# A nanobody against the strand face of an SsgA family regulator

The surface this nanobody covers is a set of strands and their bordering loops on an SsgA family sporulation/cell division regulator from Actinomycetes. It mixes aromatic and aliphatic side chains with charged groups and exposed backbone.

Target sequence: MGHLARQTALPQAHDPRPQGGWDKSWYQVHTDIFEASFLPNGLMDLDVVCNAHVLVHLPDGSQWSATVFTITEVERLMVSGPGSDEALGGAYFRVPDALIVRNPGIDNITQVIARLIETDTFADIFQRLNECPRA

Starting nanobody: QVQLVESGGGLVQAGGSLRLSCVVSGSVSSNNPMGWYRQAPGKQRELVAAIASFVNTNYVDSVKGRFTISKDNAKKTVYLQMNSLKPEDTADYFCNLFRGSRRDTDVWGQGTQVTVSS

A model of the two together, with the target as the first chain:
Amino acid sequence: MGHLARQTALPQAHDPRPQGGWDKSWYQVHTDIFEASFLPNGLMDLDVVCNAHVLVHLPDGSQWSATVFTITEVERLMVSGPGSDEALGGAYFRVPDALIVRNPGIDNITQVIARLIETDTFADIFQRLNECPRA
Amino acid sequence: QVQLVESGGGLVQAGGSLRLSCVVSGSVSSNNPMGWYRQAPGKQRELVAAIASFVNTNYVDSVKGRFTISKDNAKKTVYLQMNSLKPEDTADYFCNLFRGSRRDTDVWGQGTQVTVSS
Repeated sequence: MGHLARQTALPQAHDPRPQGGWDKSWYQVHTDIFEASFLPNGLMDLDVVCNAHVLVHLPDGSQWSATVFTITEVERLMVSGPGSDEALGGAYFRVPDALIVRNPGIDNITQVIARLIETDTFADIFQRLNECPRA
Repeated sequence: QVQLVESGGGLVQAGGSLRLSCVVSGSVSSNNPMGWYRQAPGKQRELVAAIASFVNTNYVDSVKGRFTISKDNAKKTVYLQMNSLKPEDTADYFCNLFRGSRRDTDVWGQGTQVTVSS
């Protein structure tokens, strides 16, 4: 009987990954506890994203931002990235509101953000961008 | 109230260069990403370049190596340096401030025309 499931083997209606999609060259993700917009550095495969600016909207209307890097991307930027000359040839890395992750990919970064929210550490890393509008 | 005003467009020969400027007025965080989009007649608006920080930029493949996006936070200005221009780069160029939300709409400038003659 699995004929329809196989023919429609796109993500099931309950794909374990958050639902996402491209909008104006931004990758949008909706989860049950936040919405996130990703601007990857370069147009790259979502599974290998290693440098992304992230905007997060929480249910209370607040908007937050951080930049997420993998360890290897930080090293690449220190060696030959923009601004390395100003940083003593890459002796240090300084990007405000940086979150460092071990593994690349939009799914991994989304899970990390969810965990930060769950553990009440989100605001230690992400910068608030707006006052929440009051009704 | 945030407003974006583009300048620097014009007519240029193929192989030439132009520098577009987008001045931001109003109260806005420097952490909101900004970008340049373009629209040729009869075509959809497409991303050209975006910048969140000096270490996070994005370019459409057709302009990589030729165009450079940058920000000057002190002047509240985003630039697009356009080198090695081709006739297919002819379009209206629009500055965009991305808000990344169903609730907050992006801010757009009025546009500046770039025409590249062969």

Numbering runs sequentially along each chain, not by an antibody scheme. At the start, the binder's CDR2 lies against target L39 to G42, N51 and H53, its CDR3 crosses target W26, S37 and L55, and its CDR1 reaches target D97 and Q127.

All structures and binding outcomes here are computational estimates, and none has been measured. Each mutant carries replacements in the binder and is compared with the parent, the best design so far.

## CDR2 and CDR3 across the strands

Within the binder, N56R with N58F decreases predicted affinity for the target. In the parent, these asparagines hydrogen bond to the backbone of target L39 and P40, and binder N56 also bonds to target N51. The mutant has no reliable pose, so the loss of those bonds is only a possible cause.

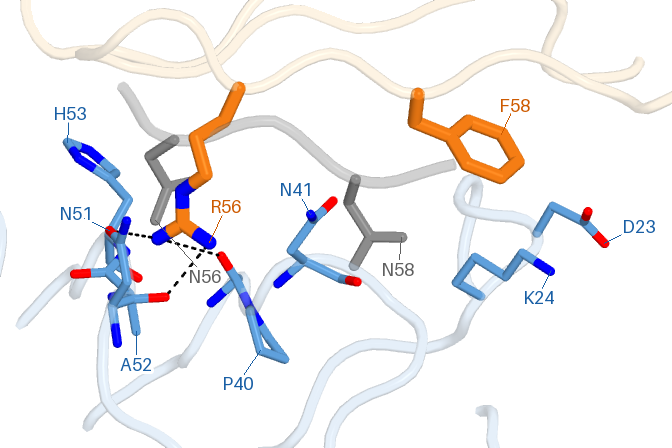
N56R and N58F near target L39, P40, N41 and N51, with old side chains in gray, new ones in orange and target residues in blue. Each close-up shows one of several predicted models, with close polar atoms joined by dashes; the text follows the consensus of the predictions, so the two can differ.

In silico, G100R with D104P should lower affinity sharply. The backbone of binder G100 bonds to target S37, while binder D104 only grazes target H57 and Q63. The mutant cannot be placed with confidence. Removing a glycine and adding a proline may both restrict the shape of CDR3.

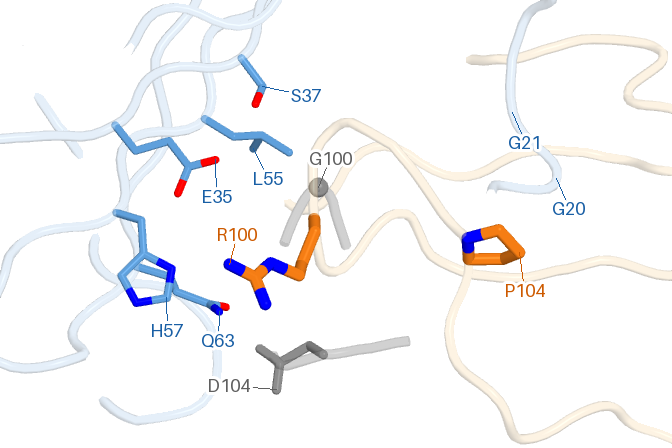
G100R and D104P near target E35, S37, H57 and Q63.

Predicted binding improves after N56Y, N58A and F98Y, and this mutant becomes the parent. Binder Y56 keeps the bond to the target L39 backbone, adds bonds to the backbone of N41 and H53, and lays its ring against target L39, N41, A52, H53 and T67. Binder A58 trades the bond to target P40 for contact with L39. Binder Y98 still rests on target W26, S37 and L55, and its hydroxyl reaches Q28.

The pose shifts as well: binder D106 gains a salt bridge to target K24, while binder N31 loses its bonds to target H53 and D97. Fuller packing at position 56 is a plausible source of the gain, but the replacements are not tested separately.

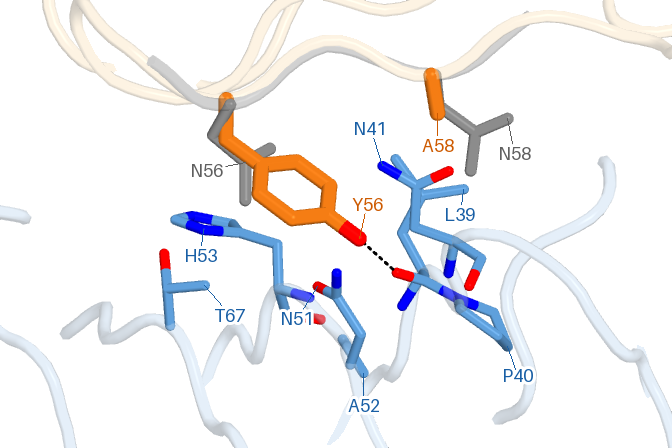
N56Y and N58A near target L39, N41, H53 and T67, with the old binder laid onto the new pose.

The Y98F and R103T pair does not appreciably alter predicted affinity, and the parent stays. Binder F98 loses the bond to target Q28 but keeps the ring contacts, which suggests that the hydroxyl is dispensable here. Binder R103 only skims target P59, and threonine finds no lasting partner.

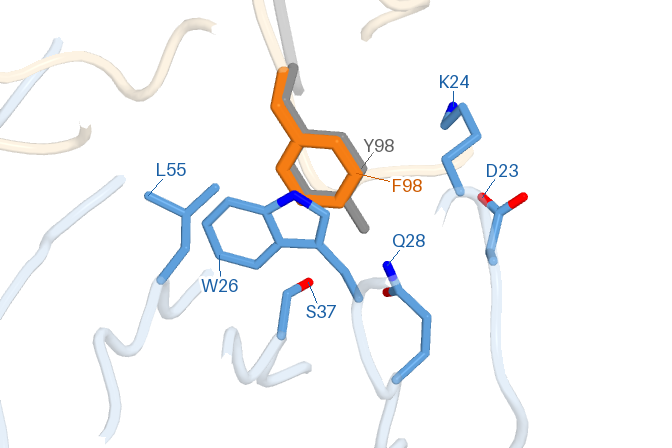
Y98F among target K24, W26, Q28, S37 and L55.

By computation, Y56R, Y98W and R102N together should greatly lower affinity. They replace both of the binder's new tyrosines and an arginine that bonds to target H30. No dependable pose emerges. Arginine may be a poor substitute for the flat ring at 56, and tryptophan may crowd target W26.

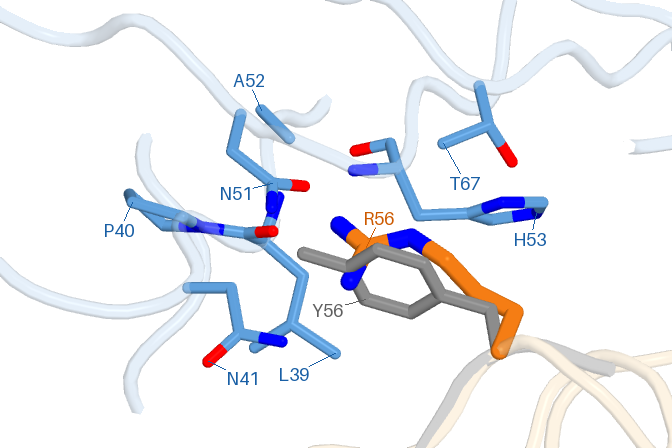
Y56R near target L39, N41, H53 and T67, with the mutant laid onto the parent's pose.

Modelled binding deteriorates severely after P33S, Y56R and Y98V. In the parent, binder P33 and Y98 both lie against target W26 and L55, so two replacements could thin the cover of that nonpolar patch. The mutant's placement is uncertain, and although Y56R again accompanies a loss, its own share is unknown.

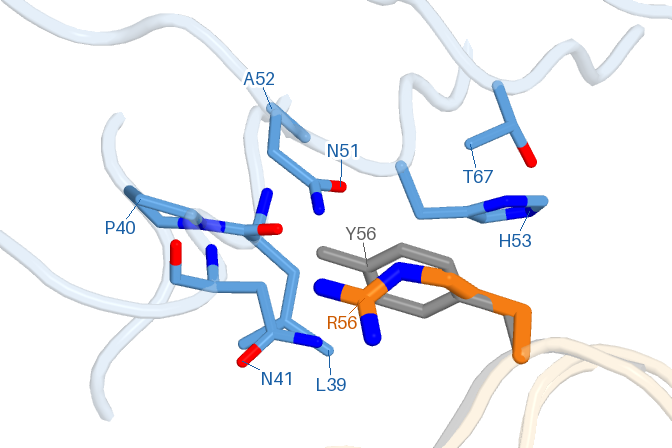
Y56R beside target L39, N51, A52 and H53, with the mutant superposed on the parent's pose.

Combining A52G, Y98S and R102Y strongly decreases predicted affinity. The binder gives up a methyl group against target H53, a ring against target W26 and L55, and the arginine bonded to target H30. Lost packing is a reasonable inference, though there is no trustworthy pose to check it against.

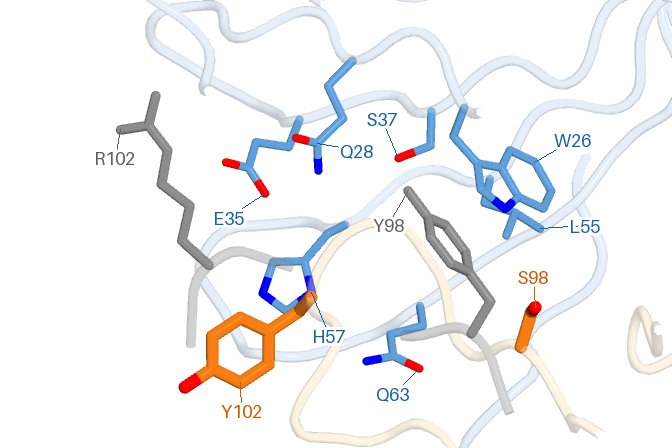
Y98S and R102Y near target W26, E35, S37 and L55.

## The rim and the surface around target H53

In silico, N32T with D104N should leave affinity about the same, and neither is kept. Both positions are peripheral: binder T32 just reaches target L129, and binder N104 just reaches target H57. Elsewhere, binder N31 regains its bond to target D97 and binder T57 loses its bond to target N41, changes that may offset each other.

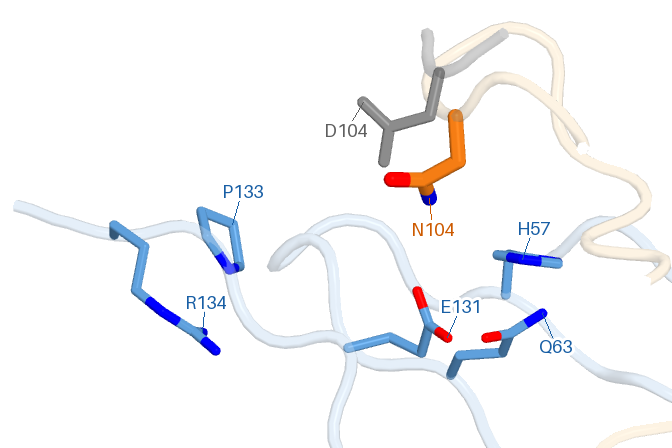
D104N near target H57 and Q63.

Predicted binding remains comparable after S29R, V55W and R102K, so the parent stands. Neither binder R29 nor K102 holds a steady contact, and W55 only brushes target P96, where valine packed. The extra bulk finds no use, and the bond from binder R102 to target H30 appears expendable.

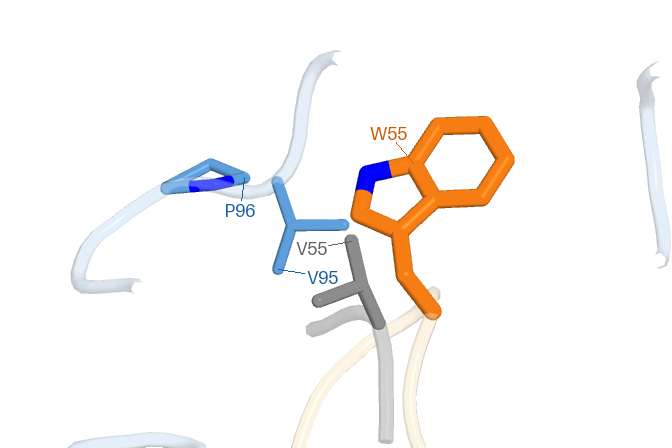
V55W beside target V95 and P96.

Within the binder, A52N with Y98F greatly decreases predicted affinity. Y98F is tolerated alongside R103T, so suspicion falls on A52N. The parent's alanine sits against target H53, where a larger, polar amide may not fit, although the mutant yields no reliable structure to show this.

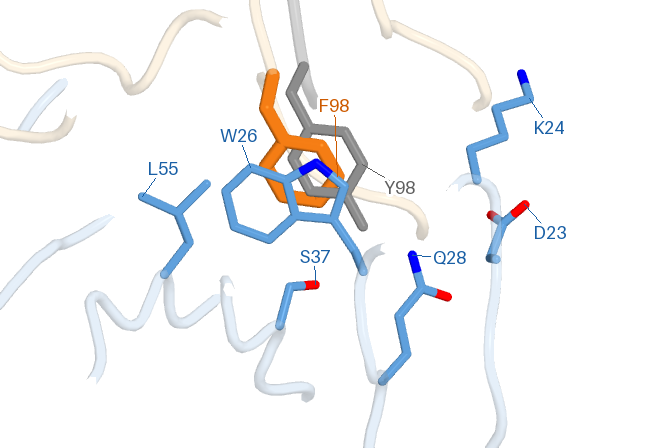
Y98F near target W26, Q28, S37 and L55.

By computation, S53G with F54S should raise affinity, and both replacements pass into the parent. Binder F54 has no stable contact in the outgoing parent, whereas S54 rests on target P96 and hydrogen bonds to D97. Binder G53 lightly touches target H53 and D97, binder V55 gains contact with target V95, and binder Y98 adds a bond to target D23. A small hydroxyl suits the D97 carboxylate, and glycine may help the loop present it, but the credit belongs to the pair.

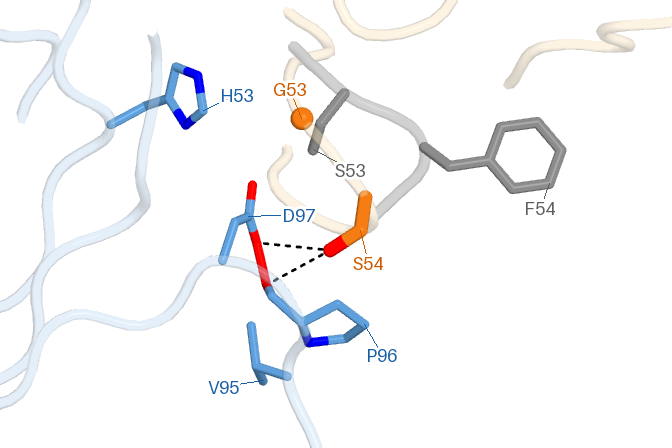
S53G and F54S near target H53, V95, P96 and D97.

Modelled binding deteriorates steeply after A52N, Y98F and R102Y. The replacements remove the hydroxyl that bonds to target D23 and Q28, and the arginine that now pairs with target E35. The pose is unresolved, but a second large loss with A52N fits the idea of limited room against target H53.

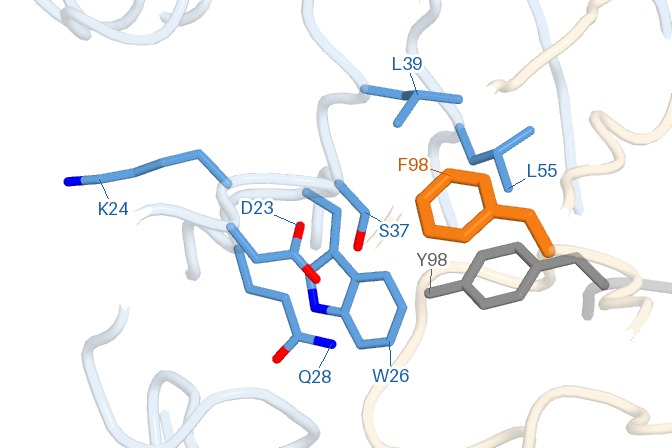
Y98F near target D23, W26, Q28 and L55.

## The patches at target L39 and W26

The Y56F and Y98V pair leaves predicted affinity essentially unchanged and is not carried forward. Binder F56 loses the bonds to the target backbone but still lies against target L39, A52, H53 and T67, suggesting that the ring matters more than its hydroxyl. Binder V98 touches only target L55. New contacts from binder S101 to target A36 and L55, and from binder L47 to target L39, may compensate.

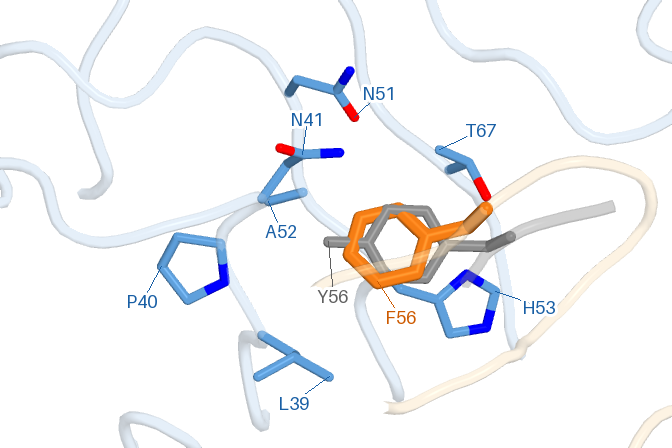
Y56F among target L39, P40, N41, A52, H53 and T67.

In silico, G53K with Y56S should lower affinity substantially. Binder K53 gains a salt bridge to target D97 and a bond to Q127, but binder S54 loses its hold on target P96 and D97. Binder S56 scarcely reaches target H53 and T67. The new charge pair apparently cannot make up for the missing ring and serine contacts.

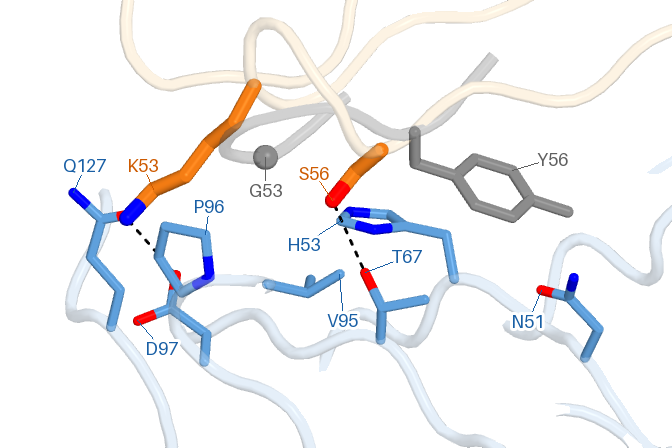
G53K and Y56S near target H53, T67, D97 and Q127.

Predicted binding deteriorates greatly after Y56I, Y98H and S101D. Binder I56 contacts target N51, H53 and T67 but no longer L39, so hydrophobicity alone may not replace the reach of a ring. Binder H98 keeps target W26 and bonds to S37 but leaves L55, while binder D101 stays on target H57. Binder S54 again loses target P96 and D97.

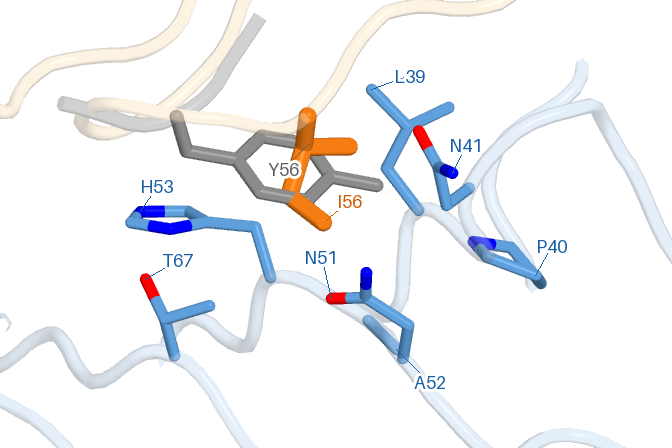
Y56I near target L39, N51, H53 and T67.

Together, S54V and Y98Q sharply decrease predicted affinity. Binder V54 still touches target P96 but cannot bond to D97. Binder Q98 contacts target W26 and L55 and bonds to W26 in place of D23 and Q28, and the salt bridge from binder D106 to target K24 disappears. Either replacement could be responsible, and keeping binder Y56 does not prevent the loss.

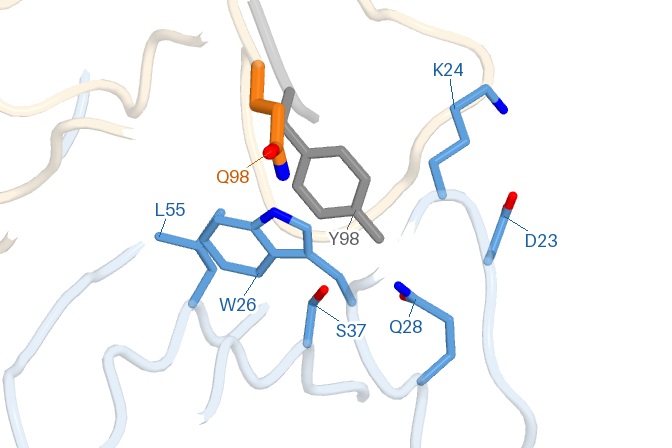
Y98Q among target D23, K24, W26, Q28 and L55.

By computation, S54F, Y56N and Y98H should lower affinity by a wide margin. The pose shifts, and binder F54 lies on target V95 with no bond to D97. Binder N56 bonds to target N51, but both it and binder A58 lose target L39, while binder H98 again leaves target L55. Restoring two starting residues plausibly undoes the CDR2 fit, though the histidine may contribute.

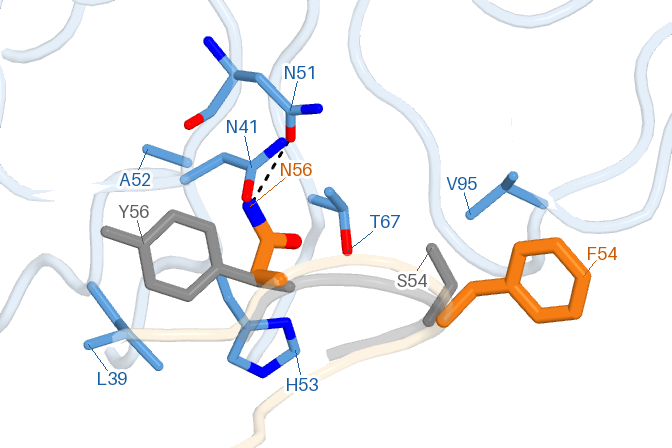
S54F and Y56N near target L39, N51, H53 and V95, with the old binder laid onto the new pose.

## The whole interface

The best design carries S53G, F54S, N56Y, N58A and F98Y. It is predicted to bind far better than the starting nanobody, and its interface is modelled with confidence.

Final sequence: QVQLVESGGGLVQAGGSLRLSCVVSGSVSSNNPMGWYRQAPGKQRELVAAIAGSVYTAYVDSVKGRFTISKDNAKKTVYLQMNSLKPEDTADYFCNLYRGSRRDTDVWGQGTQVTVSS

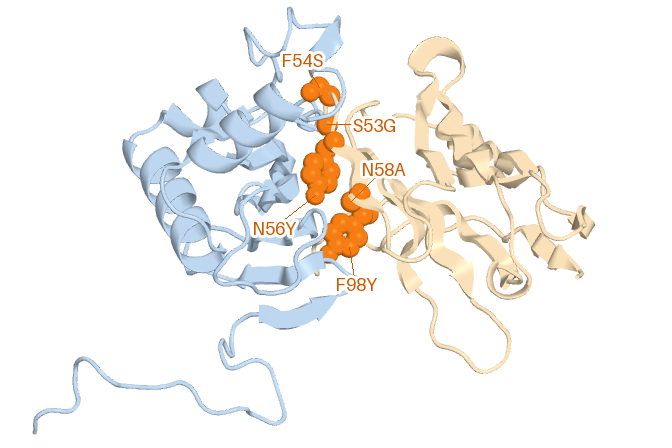
The final complex, with the target in pale blue, the binder in pale orange and side chains that differ from the start as orange spheres.

The predictions favor an aromatic ring at binder position 56, tyrosine or phenylalanine, spanning target L39, A52, H53 and T67. Around it they favor small binder residues: A52 against target H53, A58 against target L39, and G53 with S54 beside target P96 and D97. Every posed mutant that loses the bond from binder S54 to target D97 fares much worse, although each has other changes too.

At binder position 98, they favor a side chain with nonpolar contact to target L55. Tyrosine also covers target W26 and adds hydrogen bonds, while phenylalanine and valine are each tolerated in one combination. Binder positions 29, 32, 55 and 102 to 104 accept some replacements without predicted gain.

The predictions argue against arginine or other nonaromatic residues at 56, asparagine or glycine at 52, serine, histidine, glutamine or tryptophan at 98, and G100R paired with D104P. All these cautions come from combined replacements, and the most consistent concern losing the ring at 56 and enlarging the alanine at 52.